Reading the interface of a minibinder for a Burkholderia phosphopantetheine binding protein

The starting design is an 88-residue minibinder with three helices. It rests against its target, a phosphopantetheine binding protein from Burkholderia, mainly through its first two helices and the loop between them. All structures and binding outcomes here are computational estimates, and none has been measured.

Target sequence: MTERKQMTEKLAAELARLLDVEQLDTNATIAGMGWDSMMLVELAIAAEVVYERRIDLEKLQVDFDMKLGDIFNKVDELMRETEPAGPVAE

Starting design: SPRARRIMSQYKNLARKIRYVRDKGPDISARLIELLLEFGEELKEDLEELEKEGEGSEEVQEALKESDDYMAFLEKALKEQKKREAAQ

Computed backbone of the complex, before any changes:
């Protein structure tokens, strides 16, 4: 519960550092922020740093209409899939 | 020119990311390091085109020089990470 929120907050903070901005607008979309494939690598780097495990970029599906907050949740879901715990078994 | 300004902005963003990786020494996958290298090589080509077209300002020349150091770092980091992953 609080671990998920803590992790996505850490992800946002690390991405903000990589982007050199004070904070991220989680309601902004990829299109509104002018993201490209290079910025997706920044997201992946931040995710691997925060979650301390590898991200599968082929499974990270993001669209230009997605809000940044939704992207963070999708990353959290993807990183949880790599855990050996029982929830991923389904 | 707008194109030169865009390329320099993209380079500065990439350089910042590489410095982050260098300073923090994060344990990131070889795939991510490889992608940074690919973006760096593309930007280096863009910078070289600016020089070829007579838009190679001193700033562009310094960026090309800096990019050599960054690409060398990334190449070393990639080799080391590939070795670690292969040993698993």
């Amino acid at each position: 519960m609080t671990e998920r929120k803590q992790m996505t907050e850490k992800l946002a903070a690390e991405l903000a550092r990589l982007l050199d901005v004070e904070q991220l607008d989680t309601n902004a979309t990829i299109a509104g922020m002018g993201w490209d494939s290079m910025m997706l690598v920044e997201l992946a780097i931040a995710a691997e740093v925060v979650y301390e495990r590898r991200i599968d970029l082929e499974k990270l599906q993001v669209d230009f209409d997605m809000k940044l907050g939704d992207i963070f949740n999708k990353v959290d879901e993807l990183m949880r899939e790599t855990e050996p715990a029982g929830p991923v078994a389904e | 020119s707008p194109r030169a300004r865009r390329i320099m902005s993209q380079y500065k963003n990439l350089a910042r990311k590489i410095r982050y990786v260098r300073d923090k020494g994060p344990d990131i996958s070889a795939r991510l390091i490889e992608l940074l290298l690919e973006f760096g090589e593309e930007l280096k080509e863009d910078l070289e085109e600016l020089e070829k077209e007579g838009e190679g300002s001193e700033e562009v020349q310094e960026a090309l020089k800096e990019s050599d150091d960054y690409m060398a770092f990334l190449e070393k980091a990639l080799k080391e990470q590939k070795k670690r992953e292969a040993a698993q």

On the binder's first helix, Leu14 meets target Met38 and Tyr20 meets target Glu14 and Leu18, while Arg16, Lys17 and Lys24 form salt bridges with target Asp20, Glu42 and Glu14. In the loop, Asp27, Ile28 and Ser29 engage target Arg54, Ile45 and Glu48. The second helix lays Leu32, Leu35, Leu36 and Phe39 over a largely hydrophobic patch around target Met38, Val41 and Ile45. Each mutant is compared with the parent sequence, meaning the best design so far.

What does reversing a charge with K24E do? It is predicted to strengthen binding. Binder Lys24 pairs with target Glu14 but sits near the positive target Arg17. Glutamate forms a salt bridge with that arginine instead, probably turning repulsion into attraction. K24E joins the parent sequence.

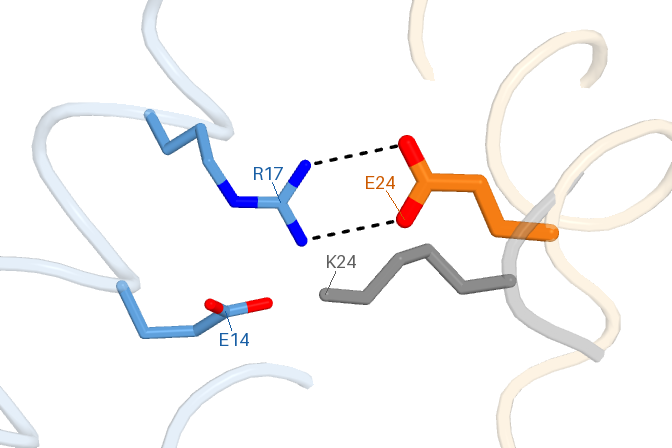
K24E beside target Glu14 and Arg17, with the old side chain gray, the new one orange and target residues blue. Each close-up shows one of several predicted models, with close polar atoms joined by dashes; some don't hold up in repeat predictions, and the text doesn't count them.

How does D27N/F39V fare? Predicted binding is much weaker. Binder Asn27 loses the salt bridge and backbone hydrogen bond to target Arg54, while the smaller Val39 keeps target Met38 but lets go of Ser37 and Val41. Either loss could be responsible, and neither mutation is kept.

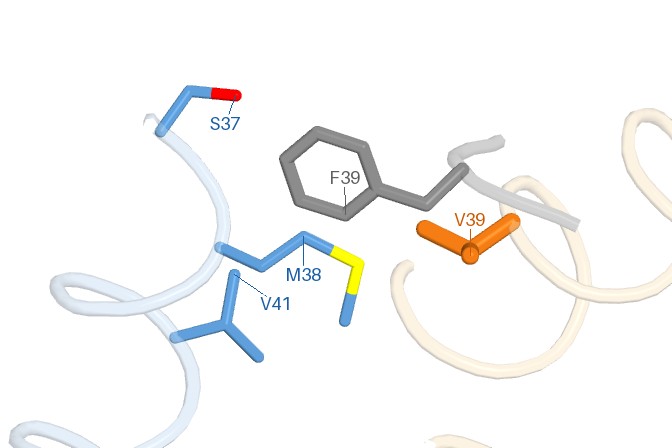
F39V with target Ser37, Met38 and Val41.

Does Q10R, on the first helix, make a difference? It is predicted to be tolerated, with no real gain, so the parent sequence stands. Binder Gln10 only grazes target Asp36, whereas arginine forms a salt bridge with it and reaches Met38. Added contacts do not always improve a design.

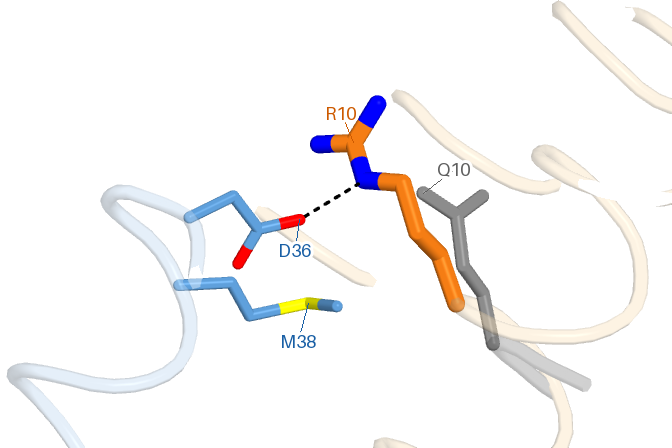
Q10R with target Asp36 and Met38.

What happens when the loop takes I28H? The calculation disfavors it. Histidine leaves target Ile45 for a hydrogen bond to Glu48 and contact with Arg54. The binder shifts, its Tyr20 changes partners, and its Glu24 loses target Arg17. Isoleucine stays, and its hydrophobic contact may help hold the binder in register.

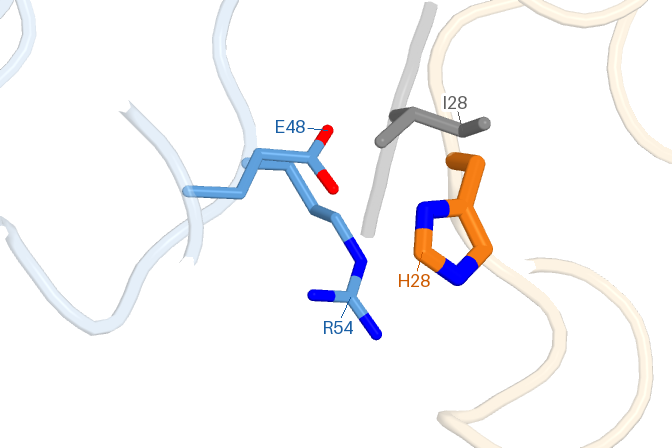
I28H near target Glu48 and Arg54, with the old binder laid onto the new pose.

What about K17A/F39I? Predicted binding is much stronger, and both mutations enter the parent sequence. Binder Ala17 gives up a salt bridge to target Glu42, and Ile39 retains only target Met38. Elsewhere, binder Arg16 gains target Leu19 and binder Leu36 gains target Met38. Smaller side chains may let the helices settle better, though the credit cannot be assigned to either mutation.

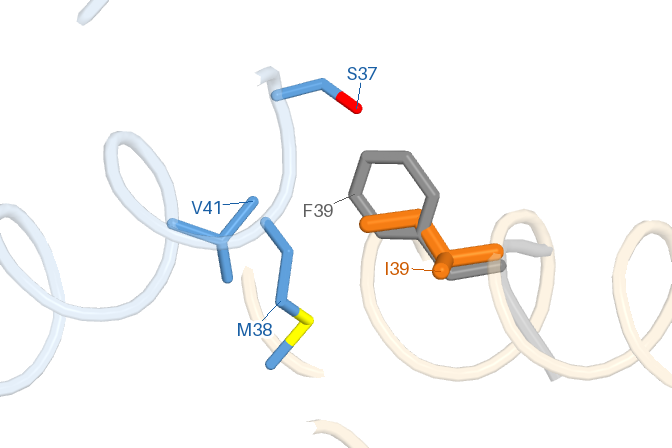
F39I with target Ser37, Met38 and Val41.

How does the loop respond to D27N/S29P? The pair is predicted to be very damaging and is dropped. Binder Asn27 disengages from target Arg54, and Pro29, lacking both a hydroxyl and a backbone NH, loses serine's hydrogen bonds to target Glu48. Binder Arg31 now pairs with that glutamate but also approaches the positive target Arg54.

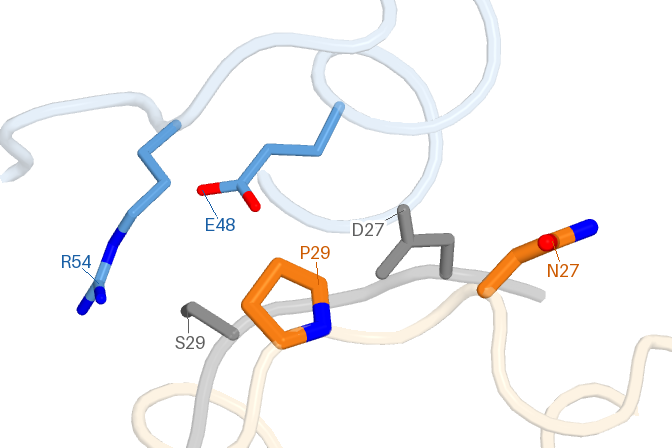
D27N/S29P with target Glu48 and Arg54.

What comes of introducing valines with R16V/L36V? This is predicted to weaken binding greatly. Binder Val16 touches target Leu18 but loses arginine's hydrogen bond to its backbone, along with the contacts to Leu19 and Asp20. Binder Val36 no longer reaches target Val41, and binder Glu24 loses its salt bridge. Shorter reach at either site may be the cause, and the parent sequence stands.

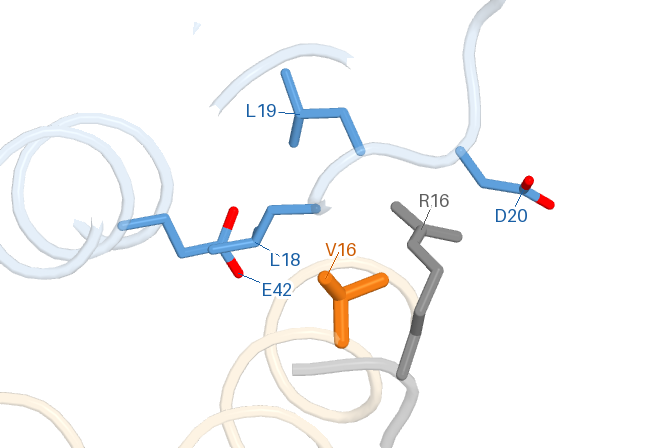
R16V with target Leu18, Leu19, Asp20 and Glu42.

Does an aromatic ring suit the loop in S29Y? The calculation strongly disfavors it. Binder Ser29 hydrogen bonds to target Glu48 through both backbone and side chain while lying against Arg54. The mutant cannot be placed reliably on the target, so crowding by the ring is only a plausible explanation. Serine stays.

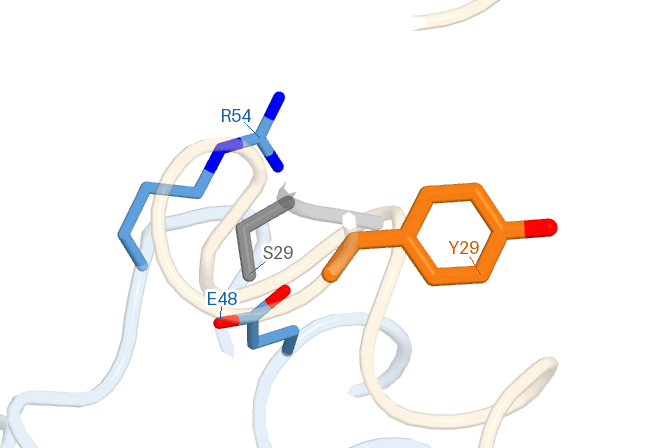
S29Y laid onto the earlier design's pose, with target Glu48 and Arg54.

What does exchanging a ring for a charge in Y20R do? It is predicted to be advantageous and is carried forward. Binder Tyr20 hydrogen bonds to target Glu14 and contacts Leu18 and Ile45. Arginine keeps Leu18 and hydrogen bonds to the backbone of target Arg17, which may outweigh having the two positive charges close together.

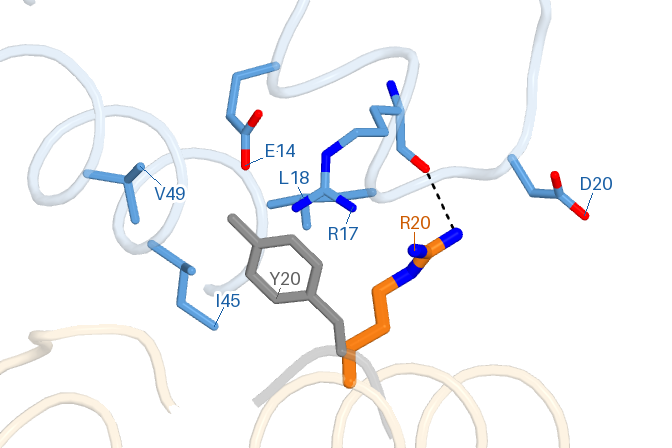
Y20R with target Glu14, Arg17, Leu18 and Ile45.

How does a larger side chain fare in A17L? Predicted binding is weaker, so alanine remains. Binder Ala17 just brushes target Met38 and Glu42, while leucine presses against Glu42 and Ile45. Since alanine also replaces the longer lysine in the favored K17A/F39I, this position may have little room to spare.

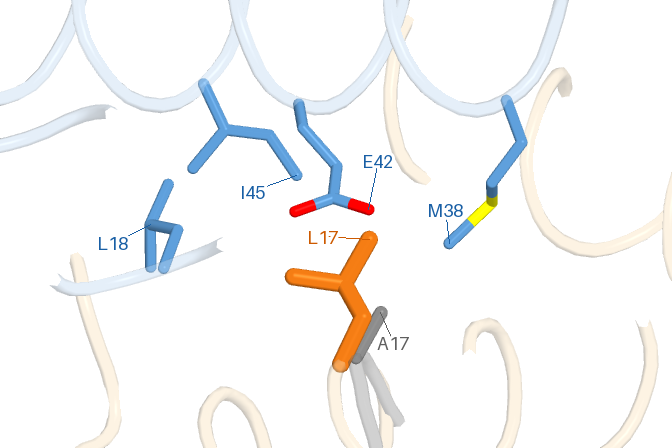
A17L with target Leu18, Met38, Glu42 and Ile45.

What follows from D27Q/I28Y? It is predicted to weaken binding sharply and is not kept. Binder Tyr28 still meets target Ile45, but Gln27 loses target Arg54, and binder Ser29 loses its backbone hydrogen bond to target Glu48. A new hydrogen bond from binder Gln10 to target Asp36 apparently cannot offset the disturbed loop.

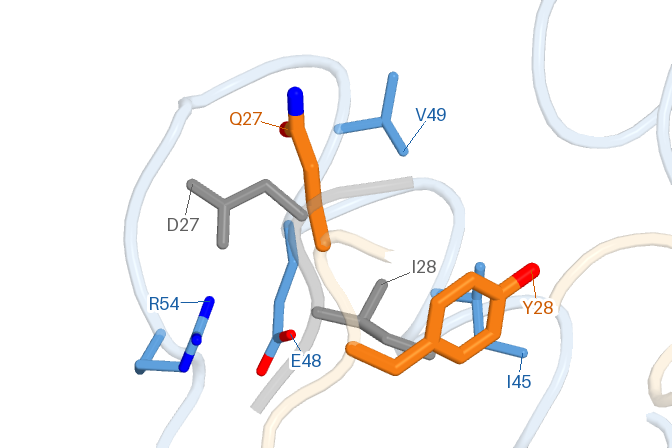
D27Q/I28Y with target Ile45, Glu48, Val49 and Arg54.

And the single mutation D27L? It is predicted to be highly damaging, so aspartate stays. Leucine preserves the backbone hydrogen bond to target Arg54 but not the salt bridge, suggesting that the negative charge matters. Other contacts change too: binder Glu85 pairs with target Arg54, binder Arg20 turns to target Glu14, and target Arg17 loses its bonds to binder Arg20 and Glu24.

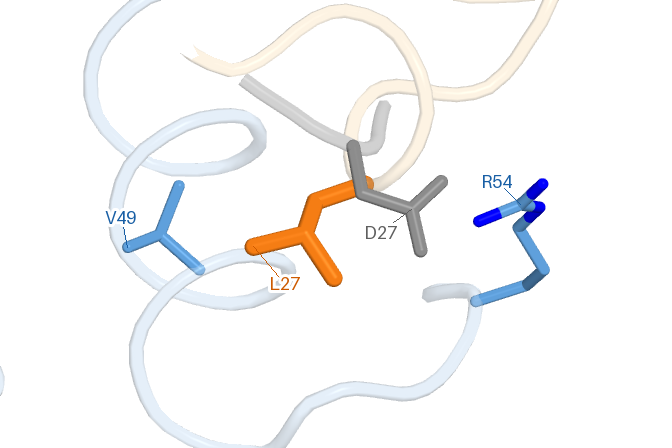
D27L with target Val49 and Arg54.

What is the effect of R31M on the second helix? Predicted binding is essentially unchanged, and the mutation is not adopted. Binder Arg31 has no consistent partner, while methionine reaches target Leu57. That hydrophobic contact seems to add little.

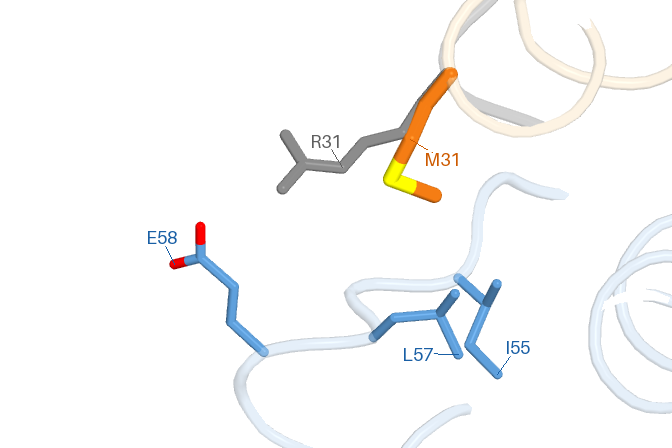
R31M with target Ile55, Leu57 and Glu58.

How does L32M/I39E compare? Predicted binding is far weaker, with no dependable bound arrangement. In the parent sequence, which stands, Leu32 nestles against target Ala44, Ile45 and Glu48, and Ile39 against target Ser37 and Met38. A charge beside Met38 could be costly, or methionine could fit poorly in leucine's place.

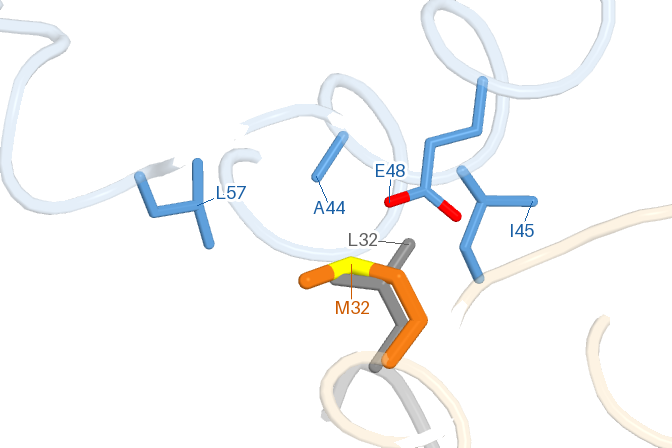
L32M with target Ala44, Ile45, Glu48 and Leu57.

Where does P26I/L35R lead? It is disfavored by the calculation and set aside. Binder Ile26, like proline, only skims the target. Binder Arg35 loses leucine's close hydrophobic contact with target Val41, a plausible cost despite a new salt bridge between binder Arg16 and target Glu42. Removing proline may also loosen the loop.

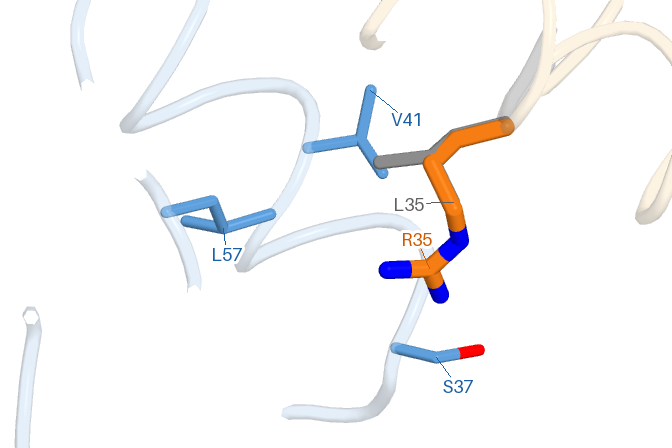
L35R with target Ser37, Val41 and Leu57.

What if two leucines change in L32D/L36F? The mutant is predicted to be severely damaging, and its position on the target is uncertain. Binder Asp32 would put a negative charge near target Ile45 and the acidic Glu48, while Phe36 might crowd target Met38 and Val41. Both leucines remain.

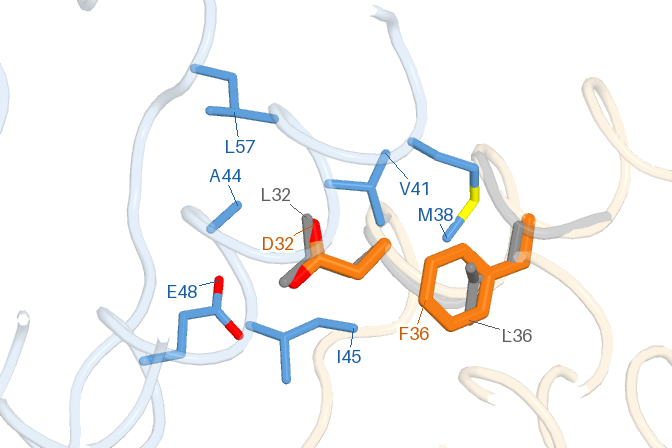
L32D/L36F laid onto the earlier design's pose, with target Met38, Val41, Ala44, Ile45 and Glu48.

Does a positive charge suit the loop in S29K? The calculation strongly disfavors it and yields no trustworthy placement. Lysine could in principle pair with target Glu48, but it would also lie near target Arg54. As with tyrosine, a large side chain probably cannot reproduce the close hydrogen bonds of serine, which is retained.

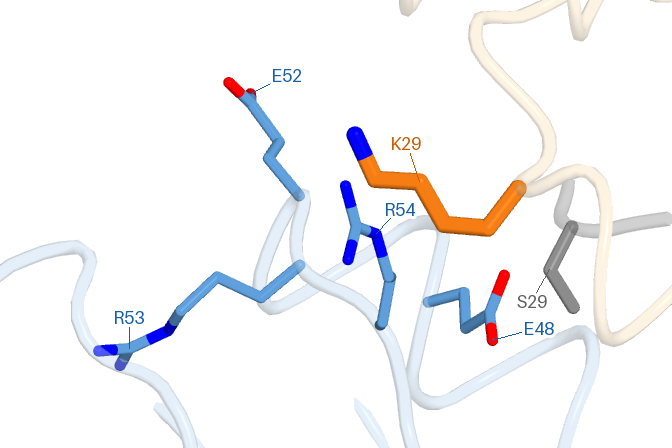
S29K with target Glu48, Glu52, Arg53 and Arg54.

How does R20K/L35D turn out? It is predicted to weaken binding greatly and is left behind. Binder Lys20 keeps arginine's contacts and adds a salt bridge to target Asp20, and further salt bridges appear elsewhere. Binder Asp35, however, hardly reaches target Val41. That lost hydrophobic contact is the likelier cause, though neither mutation is tested alone.

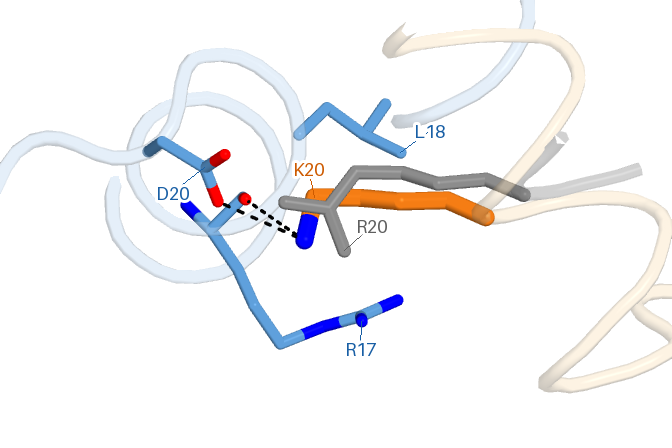
R20K with target Arg17, Leu18 and Asp20.

What does the hydrophobic exchange I28F do? Predicted binding is much weaker. Binder Ile28 rests on target Ile45, whereas the mutant has no reliably modelled position. Together with the histidine and tyrosine mutants, this suggests that rings fit here less well than a branched aliphatic side chain.

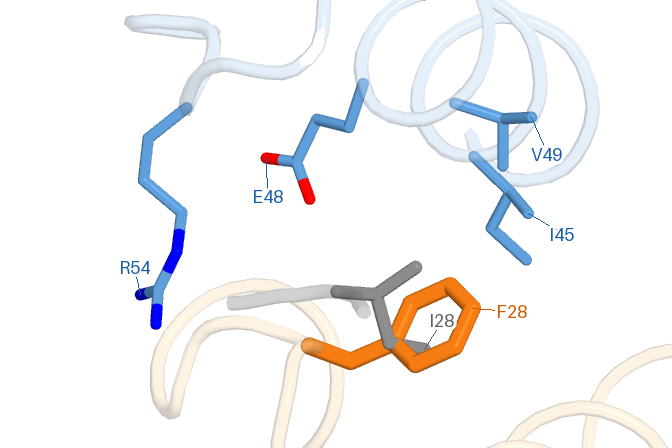
I28F with target Ile45, Glu48, Val49 and Arg54.

The best design overall carries K17A/Y20R/K24E/F39I. Its predicted binding is much stronger than that of the starting design, and its interface is modelled with confidence.

Final design: SPRARRIMSQYKNLARAIRRVRDEGPDISARLIELLLEIGEELKEDLEELEKEGEGSEEVQEALKESDDYMAFLEKALKEQKKREAAQ

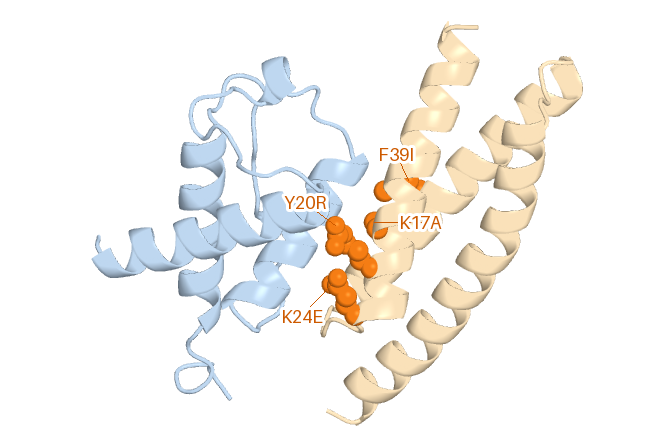
The final complex, with the target pale blue, the binder pale orange and side chains that differ from the start as orange spheres.

For this target, the predictions favor a binder that covers the hydrophobic patch with aliphatic side chains: Leu32 against target Ala44 and Ile45, Leu35 and Leu36 against target Val41, and Ile39 against target Ser37 and Met38. In the binder's loop, they favor a negative Asp27 for target Arg54, a branched Ile28 for target Ile45 and a small, hydrogen-bonding Ser29 for target Glu48. On the first helix, they favor an acidic Glu24 facing target Arg17, Arg20 reaching that residue's backbone, and a small Ala17, with the long Arg16 retained over target Leu19 and Asp20.

The calculations disfavor removing the charge at binder position 27, placing rings at 28, and adding bulk at 17 or 29. Mutants with charges at 32, 35 or 39, or valines at 16 and 36, are also disfavored, though that evidence comes from paired mutations. Extra contacts from binder positions 10 and 31 bring no clear predicted benefit, so a close fit in the loop and over the hydrophobic patch appears to matter more than a wider interface.